# A minibinder against a Nonomuraea 2'-5' RNA ligase family protein

The surface covered by this binder lay across several strands and loops, and the end of a helix, of a 2'-5' RNA ligase family protein from Nonomuraea. It mixed aromatic side chains with polar and charged ones.

Target sequence: MSQTALVVLVPEADAVAGEVRARYDRPGIPAHVTIMYPFLPGIPAADLAALFTPFAAFDATFPTFARRPGLLYLAPASPSPFEALTAAVTRRWPTAIPYGGRYPDPVPHLTIAQDQPDDTFTRIEESLGPRLPIESSVTEITRVTFAAGTWHPDGTFPLNH

Starting minibinder, 86 residues: MSLRDLDEDEMDEFLRALAKNPEILEKLAGMLAHMEMSEEELEAIFKDPKSMDPEQRKIIARSIRREADEYEDEFGEFVKEFLKKR

The predicted pose of the binder on its target:
Amino acid sequence: MSQTALVVLVPEADAVAGEVRARYDRPGIPAHVTIMYPFLPGIPAADLAALFTPFAAFDATFPTFARRPGLLYLAPASPSPFEALTAAVTRRWPTAIPYGGRYPDPVPHLTIAQDQPDDTFTRIEESLGPRLPIESSVTEITRVTFAAGTWHPDGTFPLNH
Amino acid sequence: MSLRDLDEDEMDEFLRALAKNPEILEKLAGMLAHMEMSEEELEAIFKDPKSMDPEQRKIIARSIRREADEYEDEFGEFVKEFLKKR
Repeated sequence: MSQTALVVLVPEADAVAGEVRARYDRPGIPAHVTIMYPFLPGIPAADLAALFTPFAAFDATFPTFARRPGLLYLAPASPSPFEALTAAVTRRWPTAIPYGGRYPDPVPHLTIAQDQPDDTFTRIEESLGPRLPIESSVTEITRVTFAAGTWHPDGTFPLNH
Repeated sequence: MSLRDLDEDEMDEFLRALAKNPEILEKLAGMLAHMEMSEEELEAIFKDPKSMDPEQRKIIARSIRREADEYEDEFGEFVKEFLKKR
């Protein structure tokens, strides 16, 4: 059974942090904010399009780093639009729970690095800090599916502009 | 002895053993939820650890080692049995 996720891709973050992410995060999905992981298999694209069409497109700003144990990430200045999208997915499909309920208090975030010493996180922050804030127009949700050893985009679902 | 004491080849052997045990992989995937890796993804990667990108492999191994003291019952039992054979 193929694993799926719903993400907001943030290509502007790859322009700034792509080399750091390639070295200190796992390969897989390009720079993104997760809306739902894991998502459900077999959901028709039309149902996703219908879910997301009523939500306004919005501008996201990533002005600062934040940390959790083992994680360095960019926090959006306004998490609420992302949280609203996640809540809508769970309301529509109640078995779609962020991280299956296994990760406490998930917040919208864009991962930069995983499982490095704190001084490595500090060096990354010093290196990338002058290039913050990162700005992105969020206009669509992307479904990604894990198949043949890697993640593949297999649908995009516009927000209302 | 703990997973922290394994060298690179021993860690690869551990990863391959995990790939053969889906119930244990499920537990590990839950413990590593922050990495957004499914048990399918972990299984695919762990079948041949030497083919894995070396930097990705280091990150995954470090994550497993960081979780070493928080192992749950079935995962902890699997780790103990693996380490006994070494």

The binder's second helix lay against target R102 and Y103, the following loop reached target H32, T34, Y37 and Y99, and the third helix met target F146 and W151. The fourth helix ran past target Y24, D25, R26, Q114 and D115.

All structures and binding outcomes here were computed, not measured. Each round made one mutation in the incumbent, the best design up to that point.

## Round 1: K58→E

K58→E, applied to the starting binder, yielded about the same predicted binding and was not kept. Neither side chain made a lasting contact with the target from this fourth-helix position, which probably explains why reversing the charge mattered so little.

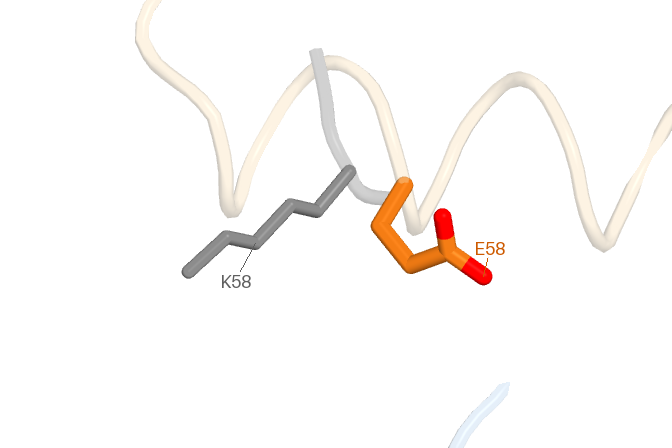
K58→E, with the old side chain gray and the new one orange; target residues, blue in these close-ups, were too distant to be drawn here. Each close-up shows one of several predicted models, with close polar atoms joined by dashes; the discussion ignores those that don't recur across predictions.

## Round 2: E36→L

The predicted consequence of E36→L was preserved binding, and the incumbent stayed. From the binder's loop, glutamate had hydrogen-bonded to target H32, T34 and Y99 and rested against Y37 and Y99. Leucine gave up those bonds but lay against target H32, Y37 and W151, adding a backbone hydrogen bond to W151. Nonpolar contact, perhaps with new contacts from binder M31 and A33, apparently made up for the polar network.

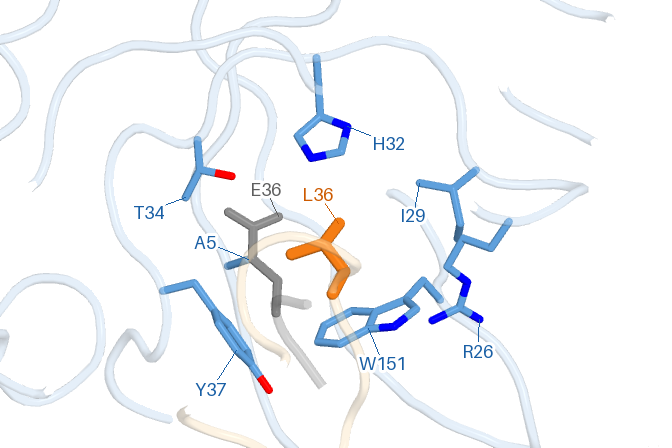
E36→L with target R26, H32, T34, Y37 and W151.

## Round 3: E36→G

The E36→G substitution sharply reduced predicted affinity and was discarded. The variant could not be placed reliably on the target, so its contacts were unknown. Glycine offers neither glutamate's hydrogen bonds nor leucine's bulk, and it may also have loosened the loop.

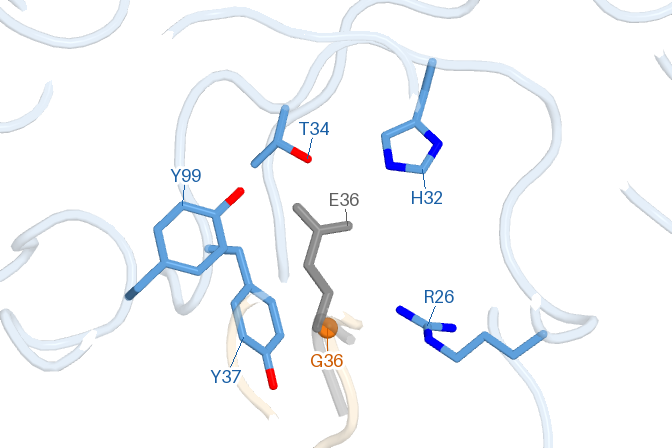
E36→G, laid onto the earlier design's pose, with target R26, H32, T34, Y37 and Y99.

## Round 4: H34→F

Next came H34→F, which worsened modelled binding and was dropped. Histidine, on the binder's second helix, had touched target Y103 and hydrogen-bonded to target D115. Phenylalanine gave no dependable model of the complex. It kept a ring but removed the polar atoms, suggesting that aromatic character alone was insufficient here.

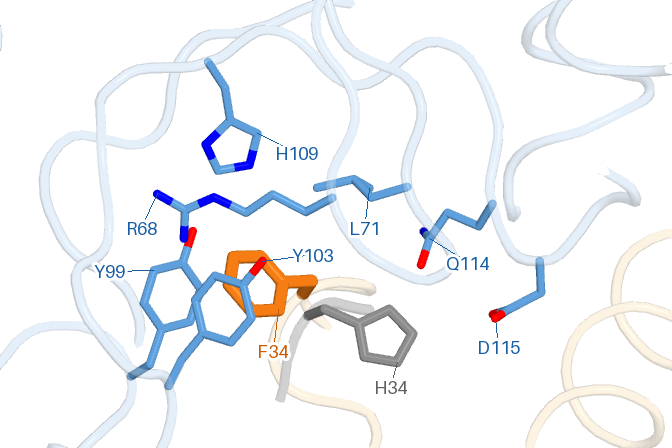
H34→F, laid onto the earlier design's pose, with target R68, Y99, Y103, H109 and D115.

## Round 5: M35→E

Once M35→E was made, the predicted interaction was undermined, so methionine remained. This second-helix residue had leaned on target Q114 while its backbone hydrogen-bonded to target R26. The variant's bound arrangement was uncertain, but a carboxylate may have been unwelcome near the target's acidic D25 and D115.

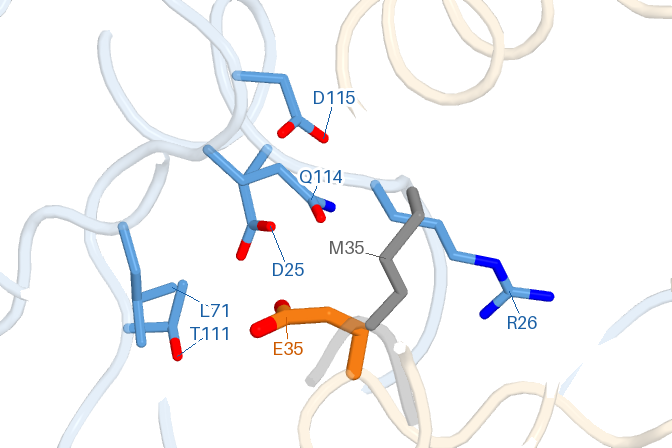
M35→E with target D25, R26, Q114 and D115.

## Round 6: S63→H

S63→H, applied to the incumbent, yielded a binder predicted to be far looser, and was set aside. The small serine on the fourth helix had hydrogen-bonded to target D115. No trustworthy complex emerged with histidine, whose ring was plausibly too large for so close an approach.

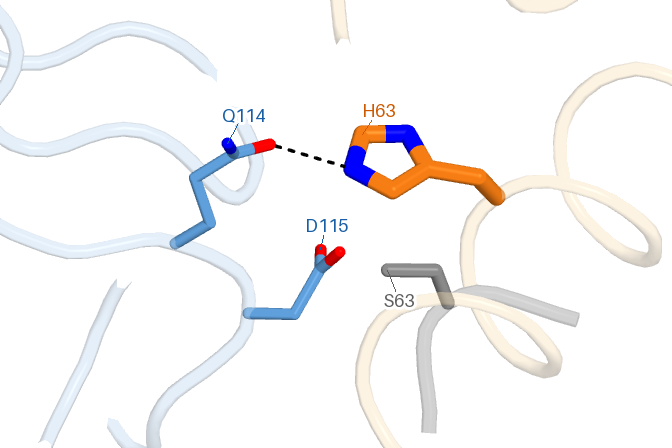
S63→H with target Q114 and D115.

## Round 7: H34→Y

The computed consequence of H34→Y was greatly strengthened binding, and the variant became the incumbent. Tyrosine gave up histidine's bond to target D115 and formed one to target R68. It nestled among target L71, Y99, Y103 and H109, while backbone hydrogen bonds linked it to Y103 and Q114. Binder M31 and A33 also gained contacts with target R102.

Phenylalanine, which differs only by the hydroxyl, had fared worse than histidine. The site therefore seemed to favor a ring that carried a polar group.

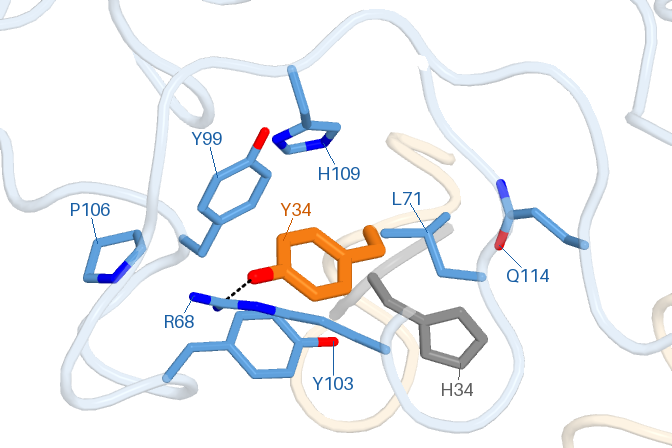
H34→Y with target R68, L71, Y99, Y103, H109 and Q114.

## Round 8: E36→S

The E36→S substitution greatly reduced expected affinity and was not retained. In the incumbent, glutamate still bonded to target H32, T34 and Y99 and touched Y37, whereas the serine variant had no well-defined placement. Taken with glycine and leucine, this suggested that reach and bulk mattered more than polarity alone.

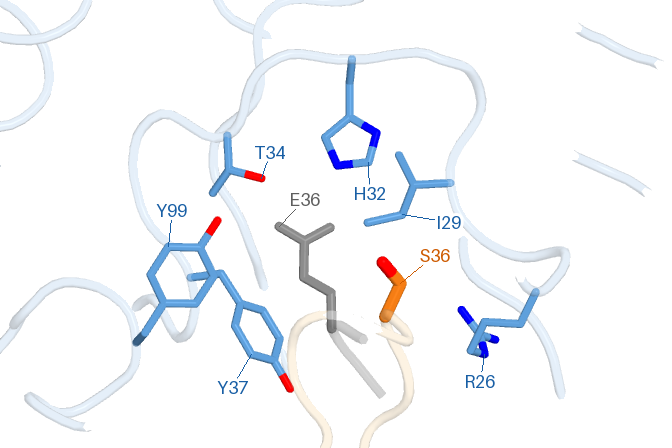
E36→S, laid onto the earlier design's pose, with target H32, T34, Y37 and Y99.

## Round 9: E55→L

This round brought E55→L, which made predicted binding much worse and was rejected. Both side chains, on the fourth helix, only grazed target R23. Binder Q56 gained contacts with target D25 and P27, while binder M31 and A33 lost theirs with target R102, and A33 also with Y103. The binder may have shifted, but the local contacts did not explain so large a loss.

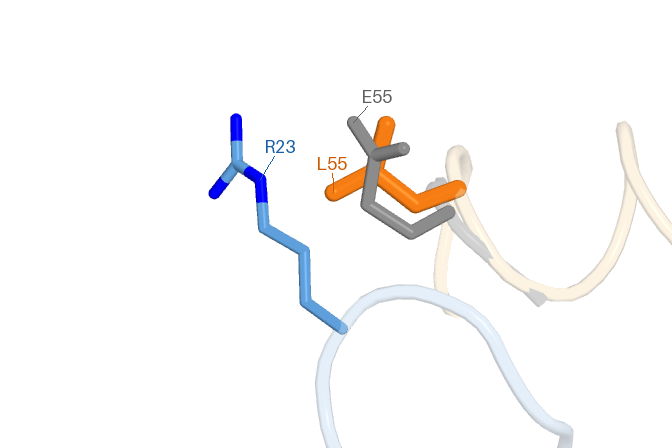
E55→L with target R23.

## Round 10: Y34→L

Once Y34→L was made, the modelled interaction was severely undermined, and tyrosine stayed. No reliable complex was obtained. Leucine presumably could not match the broad ring's fit among target L71, Y99, Y103 and H109, and it had no hydroxyl to offer target R68.

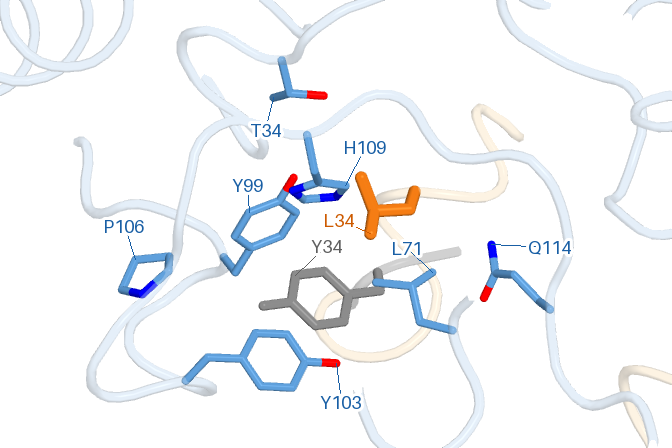
Y34→L, laid onto the earlier design's pose, with target L71, Y99, Y103 and H109.

## Round 11: R66→K

R66→K, applied to the fourth helix, yielded a far looser binder in the prediction and was not adopted. Lysine kept arginine's salt bridge with target D115, although binder M31 and A33 lost contacts with target R102. Arginine's longer reach and forked tip may have held the helix more favorably, but the contacts left the size of the effect unexplained.

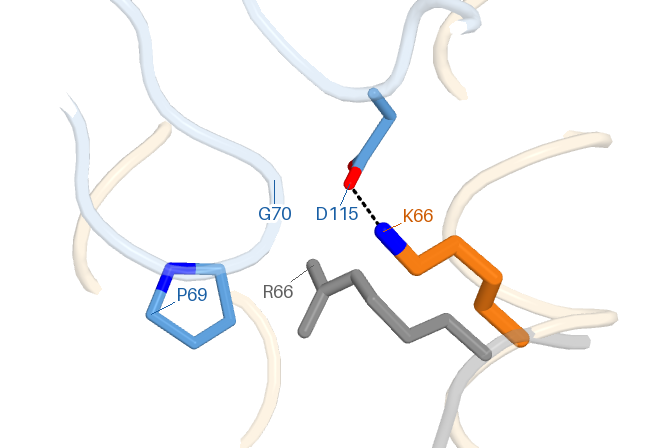
R66→K with target P69, G70 and D115.

## Round 12: G30→Y

The predicted consequence of G30→Y was strengthened binding, and it joined H34→Y in the incumbent. Glycine, on the second helix, had scarcely reached target R102. Tyrosine lay along target G100, G101 and R102. Glycines leave a loop's backbone exposed, which probably suited a flat ring.

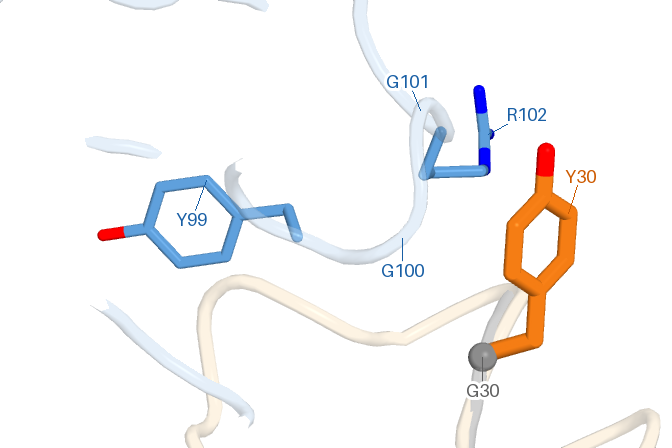
G30→Y with target Y99, G100, G101 and R102.

## Round 13: E55→N

The E55→N substitution was roughly neutral with respect to computed affinity, so glutamate was retained. Asparagine likewise only brushed target R23. Hydrogen bonds from binder M35 to target R26 and from binder E36 to target Y99 disappeared without evident cost. Set beside the leucine result, this hinted that the position preferred a polar residue but did not need a charge.

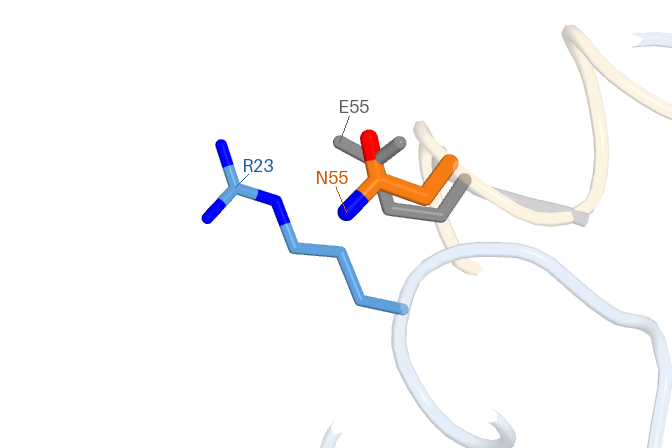
E55→N with target R23.

## Round 14: E67→Q

Then came E67→Q, which improved predicted binding and was carried forward. On the fourth helix, a salt bridge with target R102 became a hydrogen bond. Binder Y30 gained hydrogen bonds to the backbone of target G101 and R102, and binder D53 formed a salt bridge with target R26, while binder A33, M35 and M37 lost some contact. The neutral amide may have let the target loop settle against binder Y30, outweighing the lost ion pair.

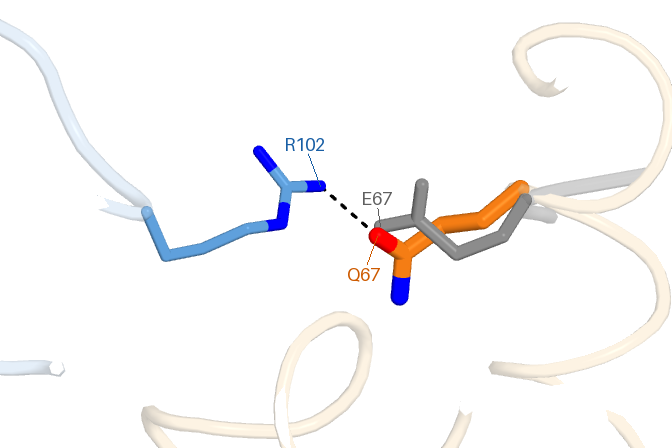
E67→Q with target R102.

## Round 15: R62→Q

Once R62→Q was made, the computed interaction was badly undermined, and the incumbent stood. Both fourth-helix side chains rested against target D115. Binder Y34 and E39 gained hydrogen bonds, but binder Y30 and M31 lost theirs to target R102, and Y30 lost contact with target G100. Positive charge near target D115 may have mattered even without a salt bridge.

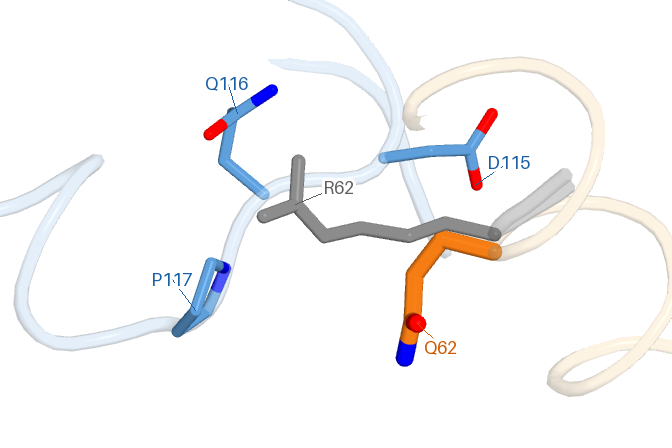
R62→Q with target D115, Q116 and P117.

## The resulting design

The best design carried G30→Y/H34→Y/E67→Q. It was predicted to bind far better than the starting binder, with a confidently modelled interface.

Final sequence: MSLRDLDEDEMDEFLRALAKNPEILEKLAYMLAYMEMSEEELEAIFKDPKSMDPEQRKIIARSIRRQADEYEDEFGEFVKEFLKKR

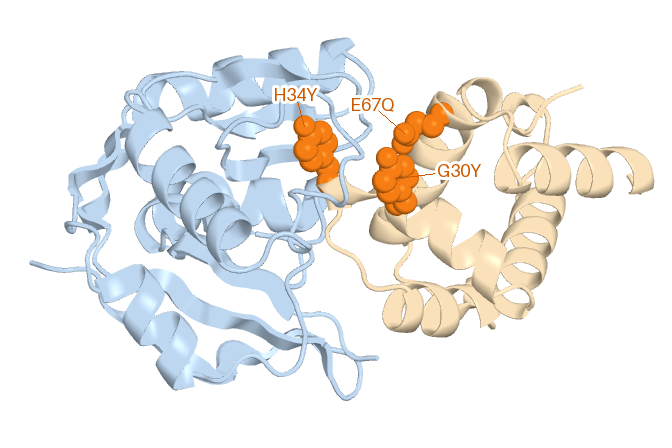
The whole final complex, with the target pale blue, the binder pale orange and the G30→Y/H34→Y/E67→Q side chains as orange spheres.

## What this target wanted from a binder

On the binder's second helix, the predictions favored tyrosine at position 34, among target L71, Y99, Y103 and H109. Both ring and hydroxyl seemed to matter, although the bond to target R68 was absent from the final model. They also favored tyrosine at 30, against the target's glycine-rich loop. Binder loop position 36 called for a sizeable side chain, with glutamate and leucine comparable in the starting design.

On the fourth helix, the predictions favored arginines at 62 and 66 and a small serine at 63 around target D115, together with glutamine at 67 facing target R102. They disfavored phenylalanine or leucine at 34, glutamate at 35, very small residues at 36, leucine at 55, glutamine at 62, histidine at 63, and even the conservative exchange for lysine at 66.